Nanobody mutations against an Acetobacter peptidase C51 domain

The target was a peptidase C51 domain-containing protein from Acetobacter, possibly a single domain of it. The site spanned several strands and nearby loops, mixing hydrophobic and charged side chains.

Target sequence: MYGRSSTPRKGDVLVFRSTRRLPSGHVSVVQQVKSARLVLVEHANWEPGRVTRSAPVEDVSAANDWTRVRVWWSPIRGMGKTIYPTYGFIEP

Starting nanobody: QVQLQESGGGLVQAGGSLRLSCAASGTISSFLQMGWYRQAPGKERELVASIFSRGLTMYADSVKGRFTISRDNAKNTVYLQMNSLKPEDTAVYYCAVTPKSSGASLLNLKYWGQGTQVTVSS

Computed backbone of the complex, before any changes:
């Protein structure tokens, strides 16, 4: 797999898989690595029509490979409970 | 500004093939992601296939093994080869491009084509 990584760095792109909940997929750009399982991202249209900065994304995969994540959800002011599958990170 | 021109849509019988093309023009230095999305009447737009700058490809589960995305950098063109077409593949197909981030912002918005109709008859 070209450029795929399970170790986030600032500027890396987290690539969300297309699913029933996210039929068009999604990408987030890492702004800051907080811990082994927590990054802050910038992304557009997570909430339609909005750019969200410093949004937490938490790795919940067993292997710490970032293939299963939770994403901050502003309406509840907390981490969303939905687990989203990803392809991990790529360098831009 | 990036401008996208789709072509290659049409009517085809089930089991047939089509090749979609999307030519990108305008000021283009590099892309993070180029891809194909589709929308059937009454449904949400969904990813079909995309290719990232570093070569990662991704496909919707419903098209894996039947569709292939590729690019021709010399022509600034991305292609979708669609084989073994099914009536369920009937939709308007859109090309989309996400440029690489420029220095001050980490965020890039997608540019979208006008869409090309693909109709698969039984």

Numbering ran sequentially along each chain, without an antibody scheme. Binding was never measured; all structures and outcomes here were computed predictions.

At the start, the binder's framework lay against the target's Pro23 and Ser24. CDR1 and CDR2 covered the target's Val13, Val15, Tyr87 and Ile90 to Pro92, while CDR3 reached its Val29 and Glu42 to Ala44. Each trial mutated the current lead, initially this design, and was compared with it.

The first trial, G55N, replaced a CDR2 glycine that grazed the target's Tyr2. It left the binder's predicted hold looser. Asn55 found no steady contact, and the loop may have needed a backbone shape that glycine adopts more easily.

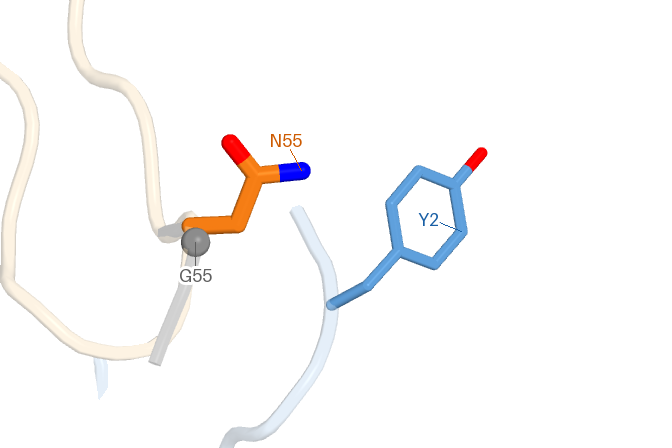
G55N near the target's Tyr2, with the old side chain gray, the new one orange and target residues blue. The close-ups each come from a single predicted structure, whose polar contacts are dashed; some don't hold up in repeat predictions, and the text doesn't count them.

L32F/G55L/L56I changed the same glycine along with CDR1's Leu32, which touched the target's Val13 and Pro92, and CDR2's Leu56, which touched its Arg4, Val15, Tyr87 and Ile90. Predicted affinity was lost as a result. Phe32 traded the proline for Ile90, Leu55 only brushed Tyr2, and Ile56 left Val15 and Tyr87. The binder shifted, gaining CDR3 contacts but breaking framework hydrogen bonds to the target's Pro23 and Ser24, which may explain the loss.

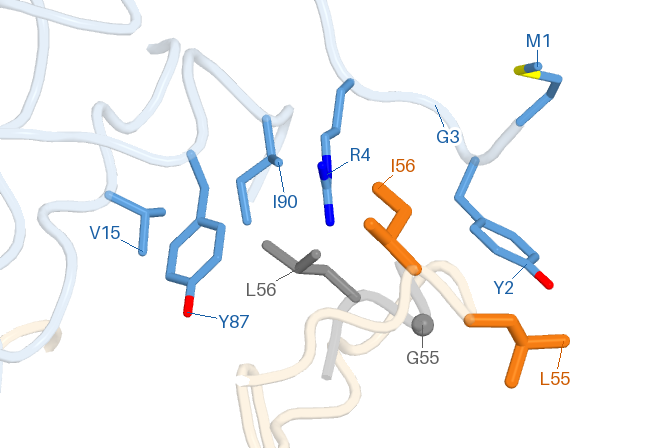
L56I and G55L with the target's Tyr2, Gly3, Arg4, Val15, Tyr87 and Ile90.

L109I altered a CDR3 leucine at the edge of the target's Ala44. With it included, the binder was predicted to track the current lead closely, and the lead was kept. Ile109 made no lasting contact, so this peripheral position probably contributed little.

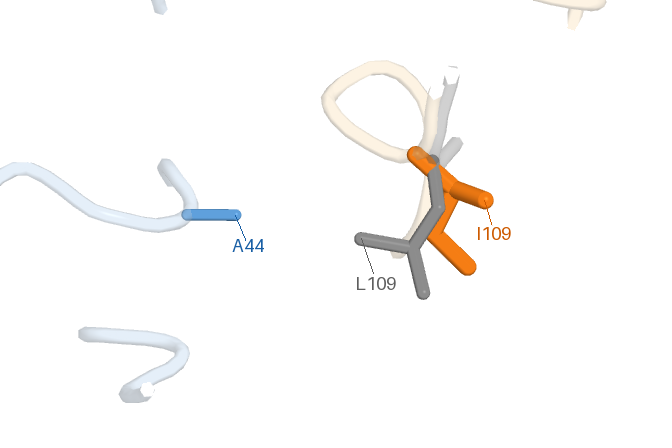
L109I beside the target's Ala44.

F52L replaced the CDR2 phenylalanine resting on the target's Val15, Val27 and Ile90. The modelled grip became much looser. No reliable binding arrangement emerged, suggesting that leucine was too small to cover this hydrophobic patch.

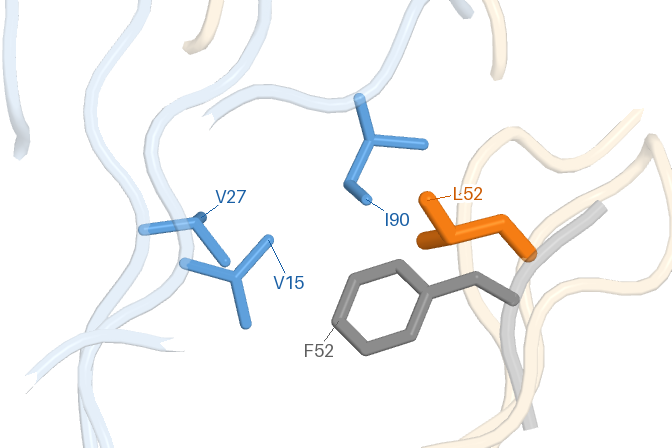
F52L with the target's Val15, Val27 and Ile90.

F52I put a β-branched side chain in place of the same ring. A large amount of predicted affinity was lost, and the binder's placement was again uncertain. Hydrophobicity alone was apparently no substitute for a broad, flat aromatic face.

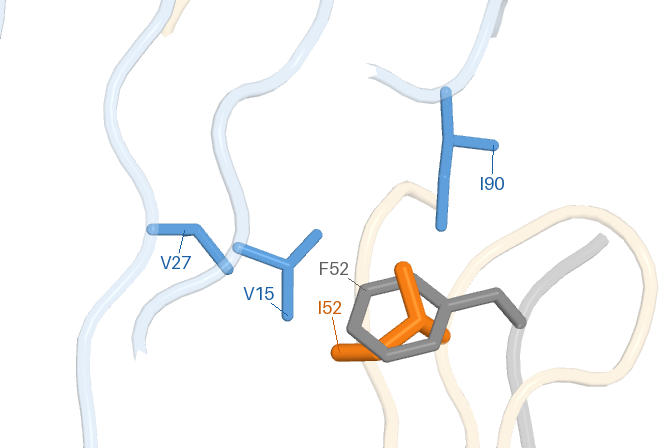
F52I with the target's Val15, Val27 and Ile90.

Q33L/L109P changed CDR1's Gln33 and CDR3's Leu109, which lightly touched the target's Val27 and Ala44, respectively. This binder was expected to fall far short of the current lead. It had no dependable pose. Proline may have distorted CDR3, but its effect could not be separated from that of losing the glutamine.

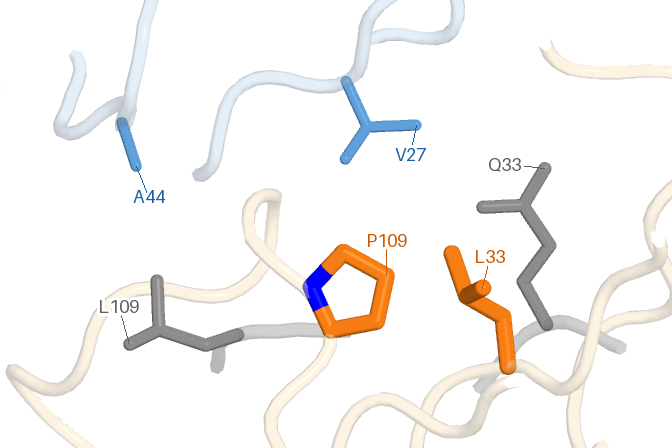
L109P and Q33L near the target's Val27 and Ala44.

F52P/L56F changed the two CDR2 residues that shared the target's Val15 and Ile90. The pair left the predicted hold far weaker, with no trustworthy complex to inspect. Removing the ring at 52 was a plausible cause, given the earlier single mutations.

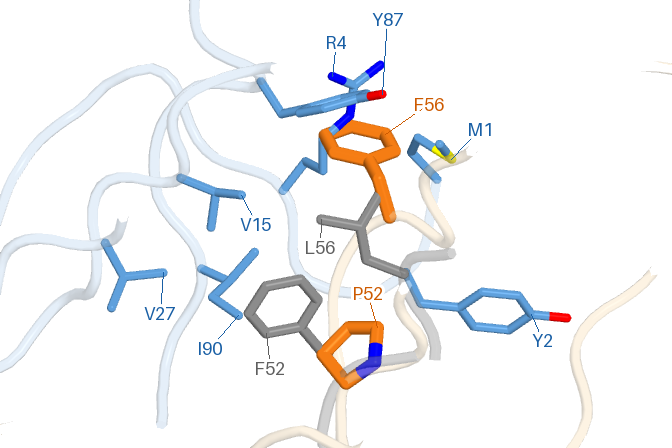
L56F and F52P, laid onto the earlier design's pose, with the target's Arg4, Val15, Val27, Tyr87 and Ile90.

G55W put the largest side chain where the binder's glycine had skimmed the target's Tyr2. Computed affinity dropped sharply. Trp55 did settle against the tyrosine, but the binder's Arg54 lost its packing and salt bridge with the target's Glu91. The added bulk probably disturbed the loop at a cost greater than the new contact was worth.

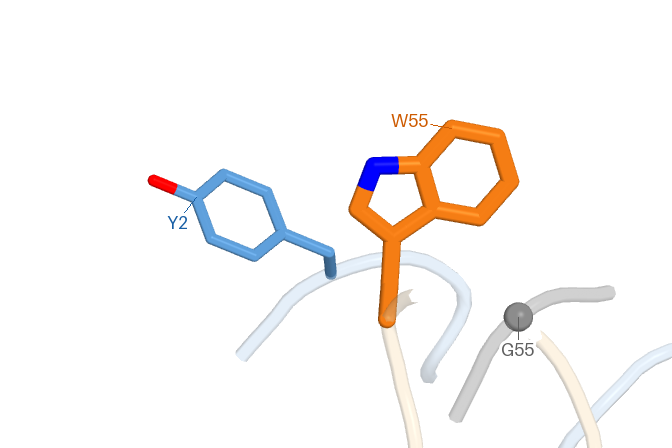
G55W beside the target's Tyr2.

Q33Y/M58I replaced the binder's Gln33, just reaching the target's Val27, and CDR2's Met58, which lay on its Val15 and Tyr87. The variant was predicted to underperform the current lead badly. It could not be placed with confidence, so contacts offered no explanation.

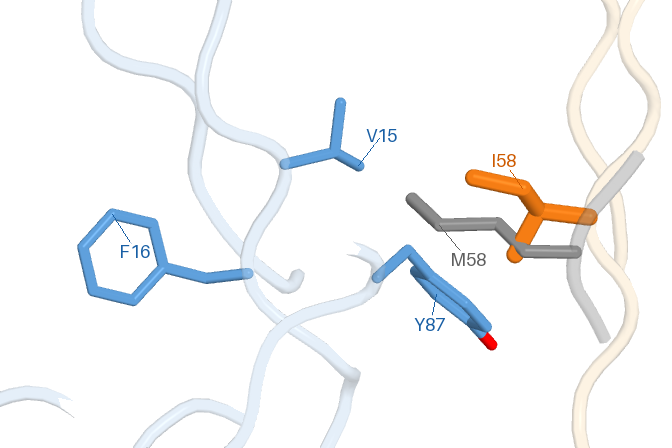
M58I with the target's Val15, Phe16 and Tyr87.

F31Y/L32F changed two CDR1 neighbors: Phe31 had no regular partner, and Leu32 sat on the target's Val13 and Pro92. The predicted hold tightened, and this became the current lead. Tyr31 stayed clear of the target, while Phe32 kept both contacts and added Ile90. In CDR3, Asn108 gained a hydrogen bond to the target's Val27 backbone. The larger ring at 32 probably filled the hydrophobic surface better, although neither mutation was tested alone.

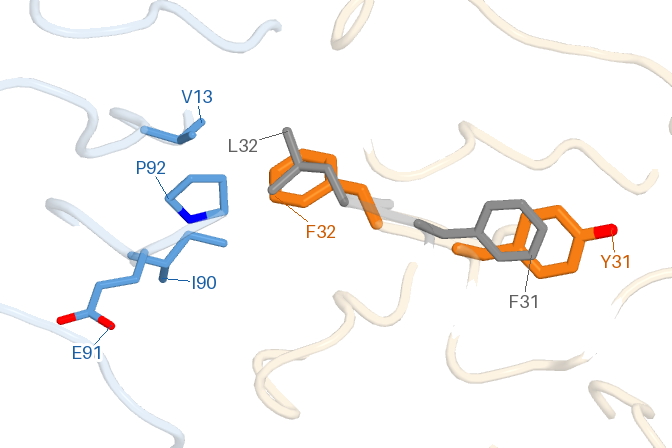
L32F and F31Y with the target's Val13, Ile90, Glu91 and Pro92.

F52Y/G55S/S105R altered the binder's Phe52 on the hydrophobic patch, Gly55 near the target's Tyr2, and CDR3's Ser105, now touching its Val51. Modelled affinity fell. Ser55 and Arg105 kept the old partners, while Tyr52 held the target's Val15 and Ile90 but not Val27. The framework also lost its hydrogen bond to the target's Ser24. Keeping a ring at 52 may have preserved the pose, but no single mutation could be blamed for the decline.

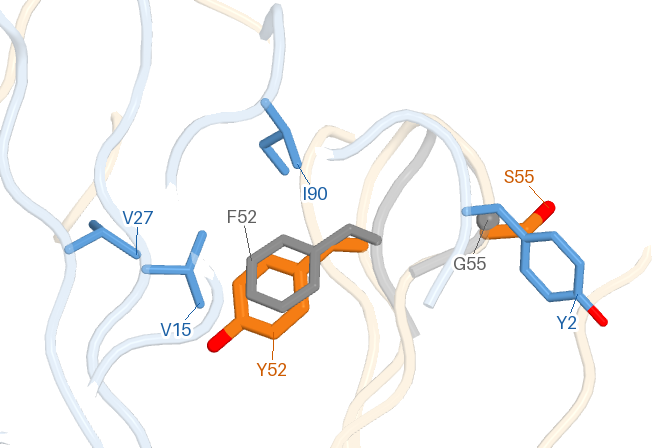
F52Y and G55S with the target's Tyr2, Val15, Val27 and Ile90.

G55F/A104F enlarged the binder's Gly55, by the target's Tyr2, and CDR3's Ala104, which lay against its Val29 and Glu42. With both included, the binder was expected to trail the current lead by a wide margin. No convincing pose was found. Bulk at 55 had already been costly, and a ring at 104 may have added crowding.

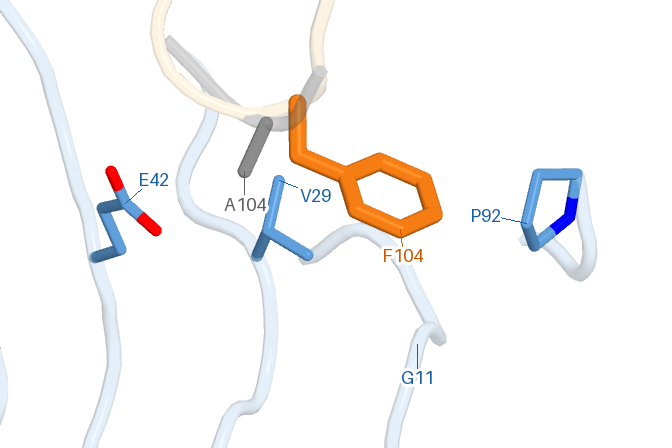
A104F with the target's Gly11, Val29, Glu42 and Pro92.

T57K/M58I/T98R changed the binder's Thr57, which grazed the target's Tyr87, Met58, on its Val15 and Tyr87, and Thr98, a CDR3 residue without a steady partner. Together they left the computed hold tighter, and the variant became the current lead. Lys57 made no stable contact, Ile58 kept only the tyrosine, and Arg98 reached the target's Val27 as Phe52 released it. The binder's Leu56 also left Val15 and Tyr87. Arginine's long hydrocarbon stem may have supplied useful packing, though its effect was not isolated. Since isoleucine was tolerated at 58 here, the earlier Q33Y/M58I loss more likely came from Tyr33.

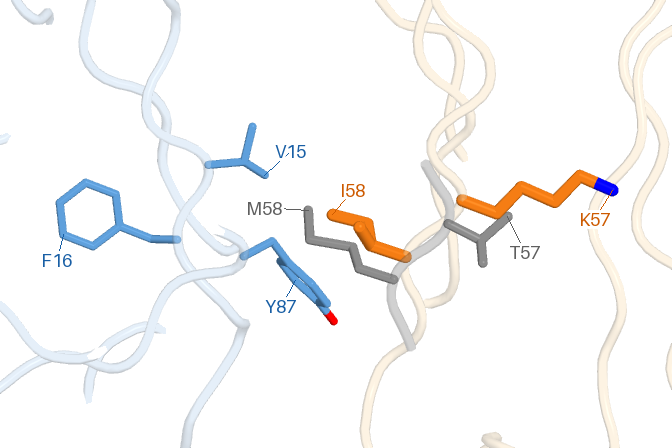
M58I and T57K with the target's Val15, Phe16 and Tyr87.

L56E/L107E charged two binder leucines: Leu56 on the target's Arg4 and Ile90, and CDR3's Leu107 on its Glu42, His43 and Val51. Much predicted affinity was lost. Glu56 formed a salt bridge with the target's Arg4, but Glu107 came away from the surface, the pose moved, and framework contacts broke. Repulsion from the target's Glu42 and the loss of nonpolar packing probably outweighed the new charge pair.

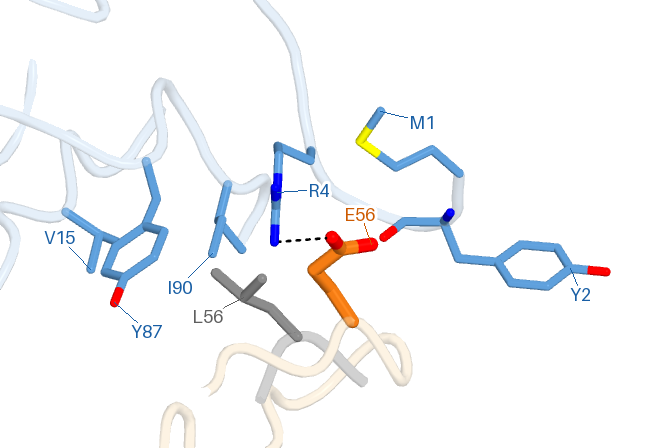
L56E with the target's Met1, Tyr2, Arg4, Val15, Tyr87 and Ile90.

S101G removed a CDR3 side chain that had no consistent target contact. With it included, the binder was predicted to outbind the current lead, and it took that place. Gly101 itself only brushed the target's Pro92. However, the binder's Leu106 now packed on that proline, Leu56 regained the target's Tyr87, and Arg54 added a hydrogen bond to its Glu91 backbone. The benefit seemed indirect, perhaps from a more flexible loop letting the binder seat better.

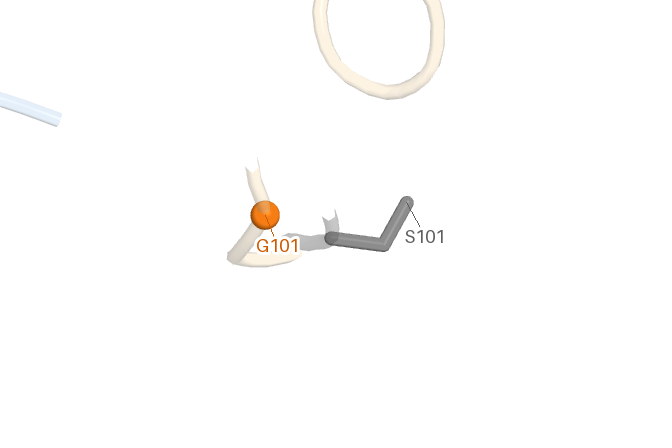
S101G, with no target residue close enough to be drawn.

F52N/I58F replaced the binder's Phe52, on the target's Val15 and Ile90, and Ile58, on its Tyr87. The modelled hold loosened greatly, and no credible pose remained. A small polar amide likely suited the hydrophobic patch poorly, and the ring at 58 did not rescue it.

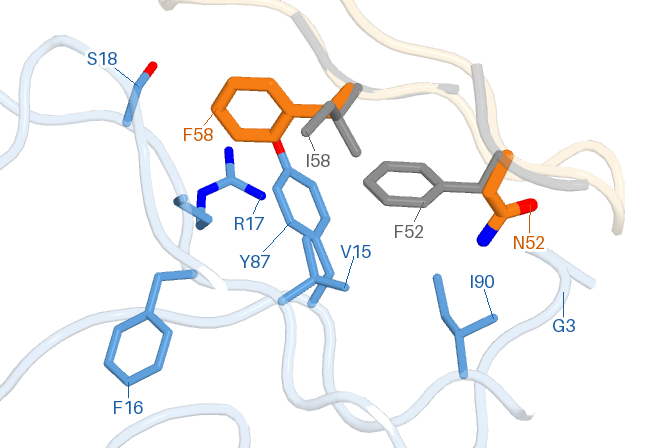
I58F and F52N, laid onto the earlier design's pose, with the target's Val15, Phe16, Arg17, Tyr87 and Ile90.

F32Y/I58M/A104P changed the binder's Phe32, on the target's Val13, Ile90 and Pro92, Ile58, on its Tyr87, and Ala104, now barely reaching its Glu42. Predicted affinity fell steeply. Tyr32 and Met58 kept the same partners and Pro104 packed on the target's Val29 and Glu42, but the Arg54 hydrogen bond to the Glu91 backbone and the Leu106 contact with Pro92 disappeared. A stiffer CDR3 or a poorly accommodated hydroxyl may have contributed, though the contacts did not account for so large a drop.

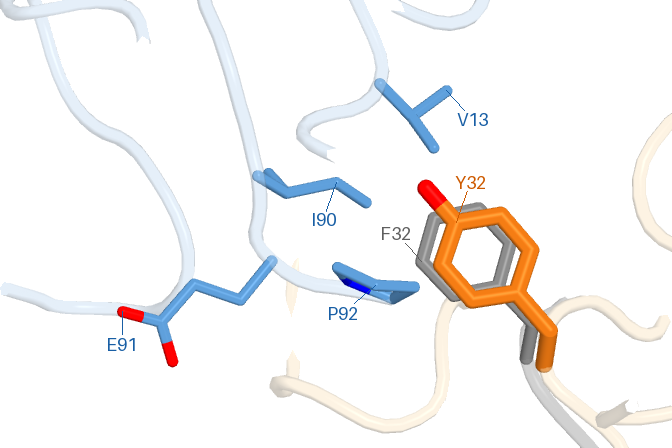
F32Y with the target's Val13, Ile90, Glu91 and Pro92.

The best design overall carried F31Y/L32F/T57K/M58I/T98R/S101G. It had a confidently modelled interface and was predicted to bind far better than the start.

Final nanobody: QVQLQESGGGLVQAGGSLRLSCAASGTISSYFQMGWYRQAPGKERELVASIFSRGLKIYADSVKGRFTISRDNAKNTVYLQMNSLKPEDTAVYYCAVRPKGSGASLLNLKYWGQGTQVTVSS

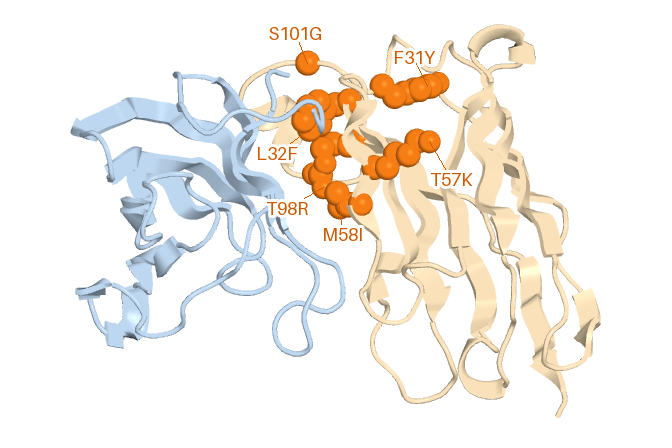
The whole final complex, with the target pale blue, the binder pale orange and side chains that differ from the start as orange spheres.

The predictions favored covering the target's Val13, Val15, Ile90 and Pro92 with phenylalanines at binder positions 52 and, less certainly, 32. They favored aliphatic residues at 56 and 58 against the target's Tyr87, leucines at 106 and 107 around its Val29 and Val51, and Arg98 over its Val27. Polar anchoring came from the binder's Arg54 and Asp61, paired with the target's Glu91 and Arg17, and from framework residues 45 and 47, hydrogen bonded to its Ser24 and Pro23. Glycine was preferred at 55 and 101. The predictions argued against nonaromatic residues at 52, any tested side chain at 55, especially a bulky one, and probably a negative charge at 107 or new contacts gained by dislodging the framework.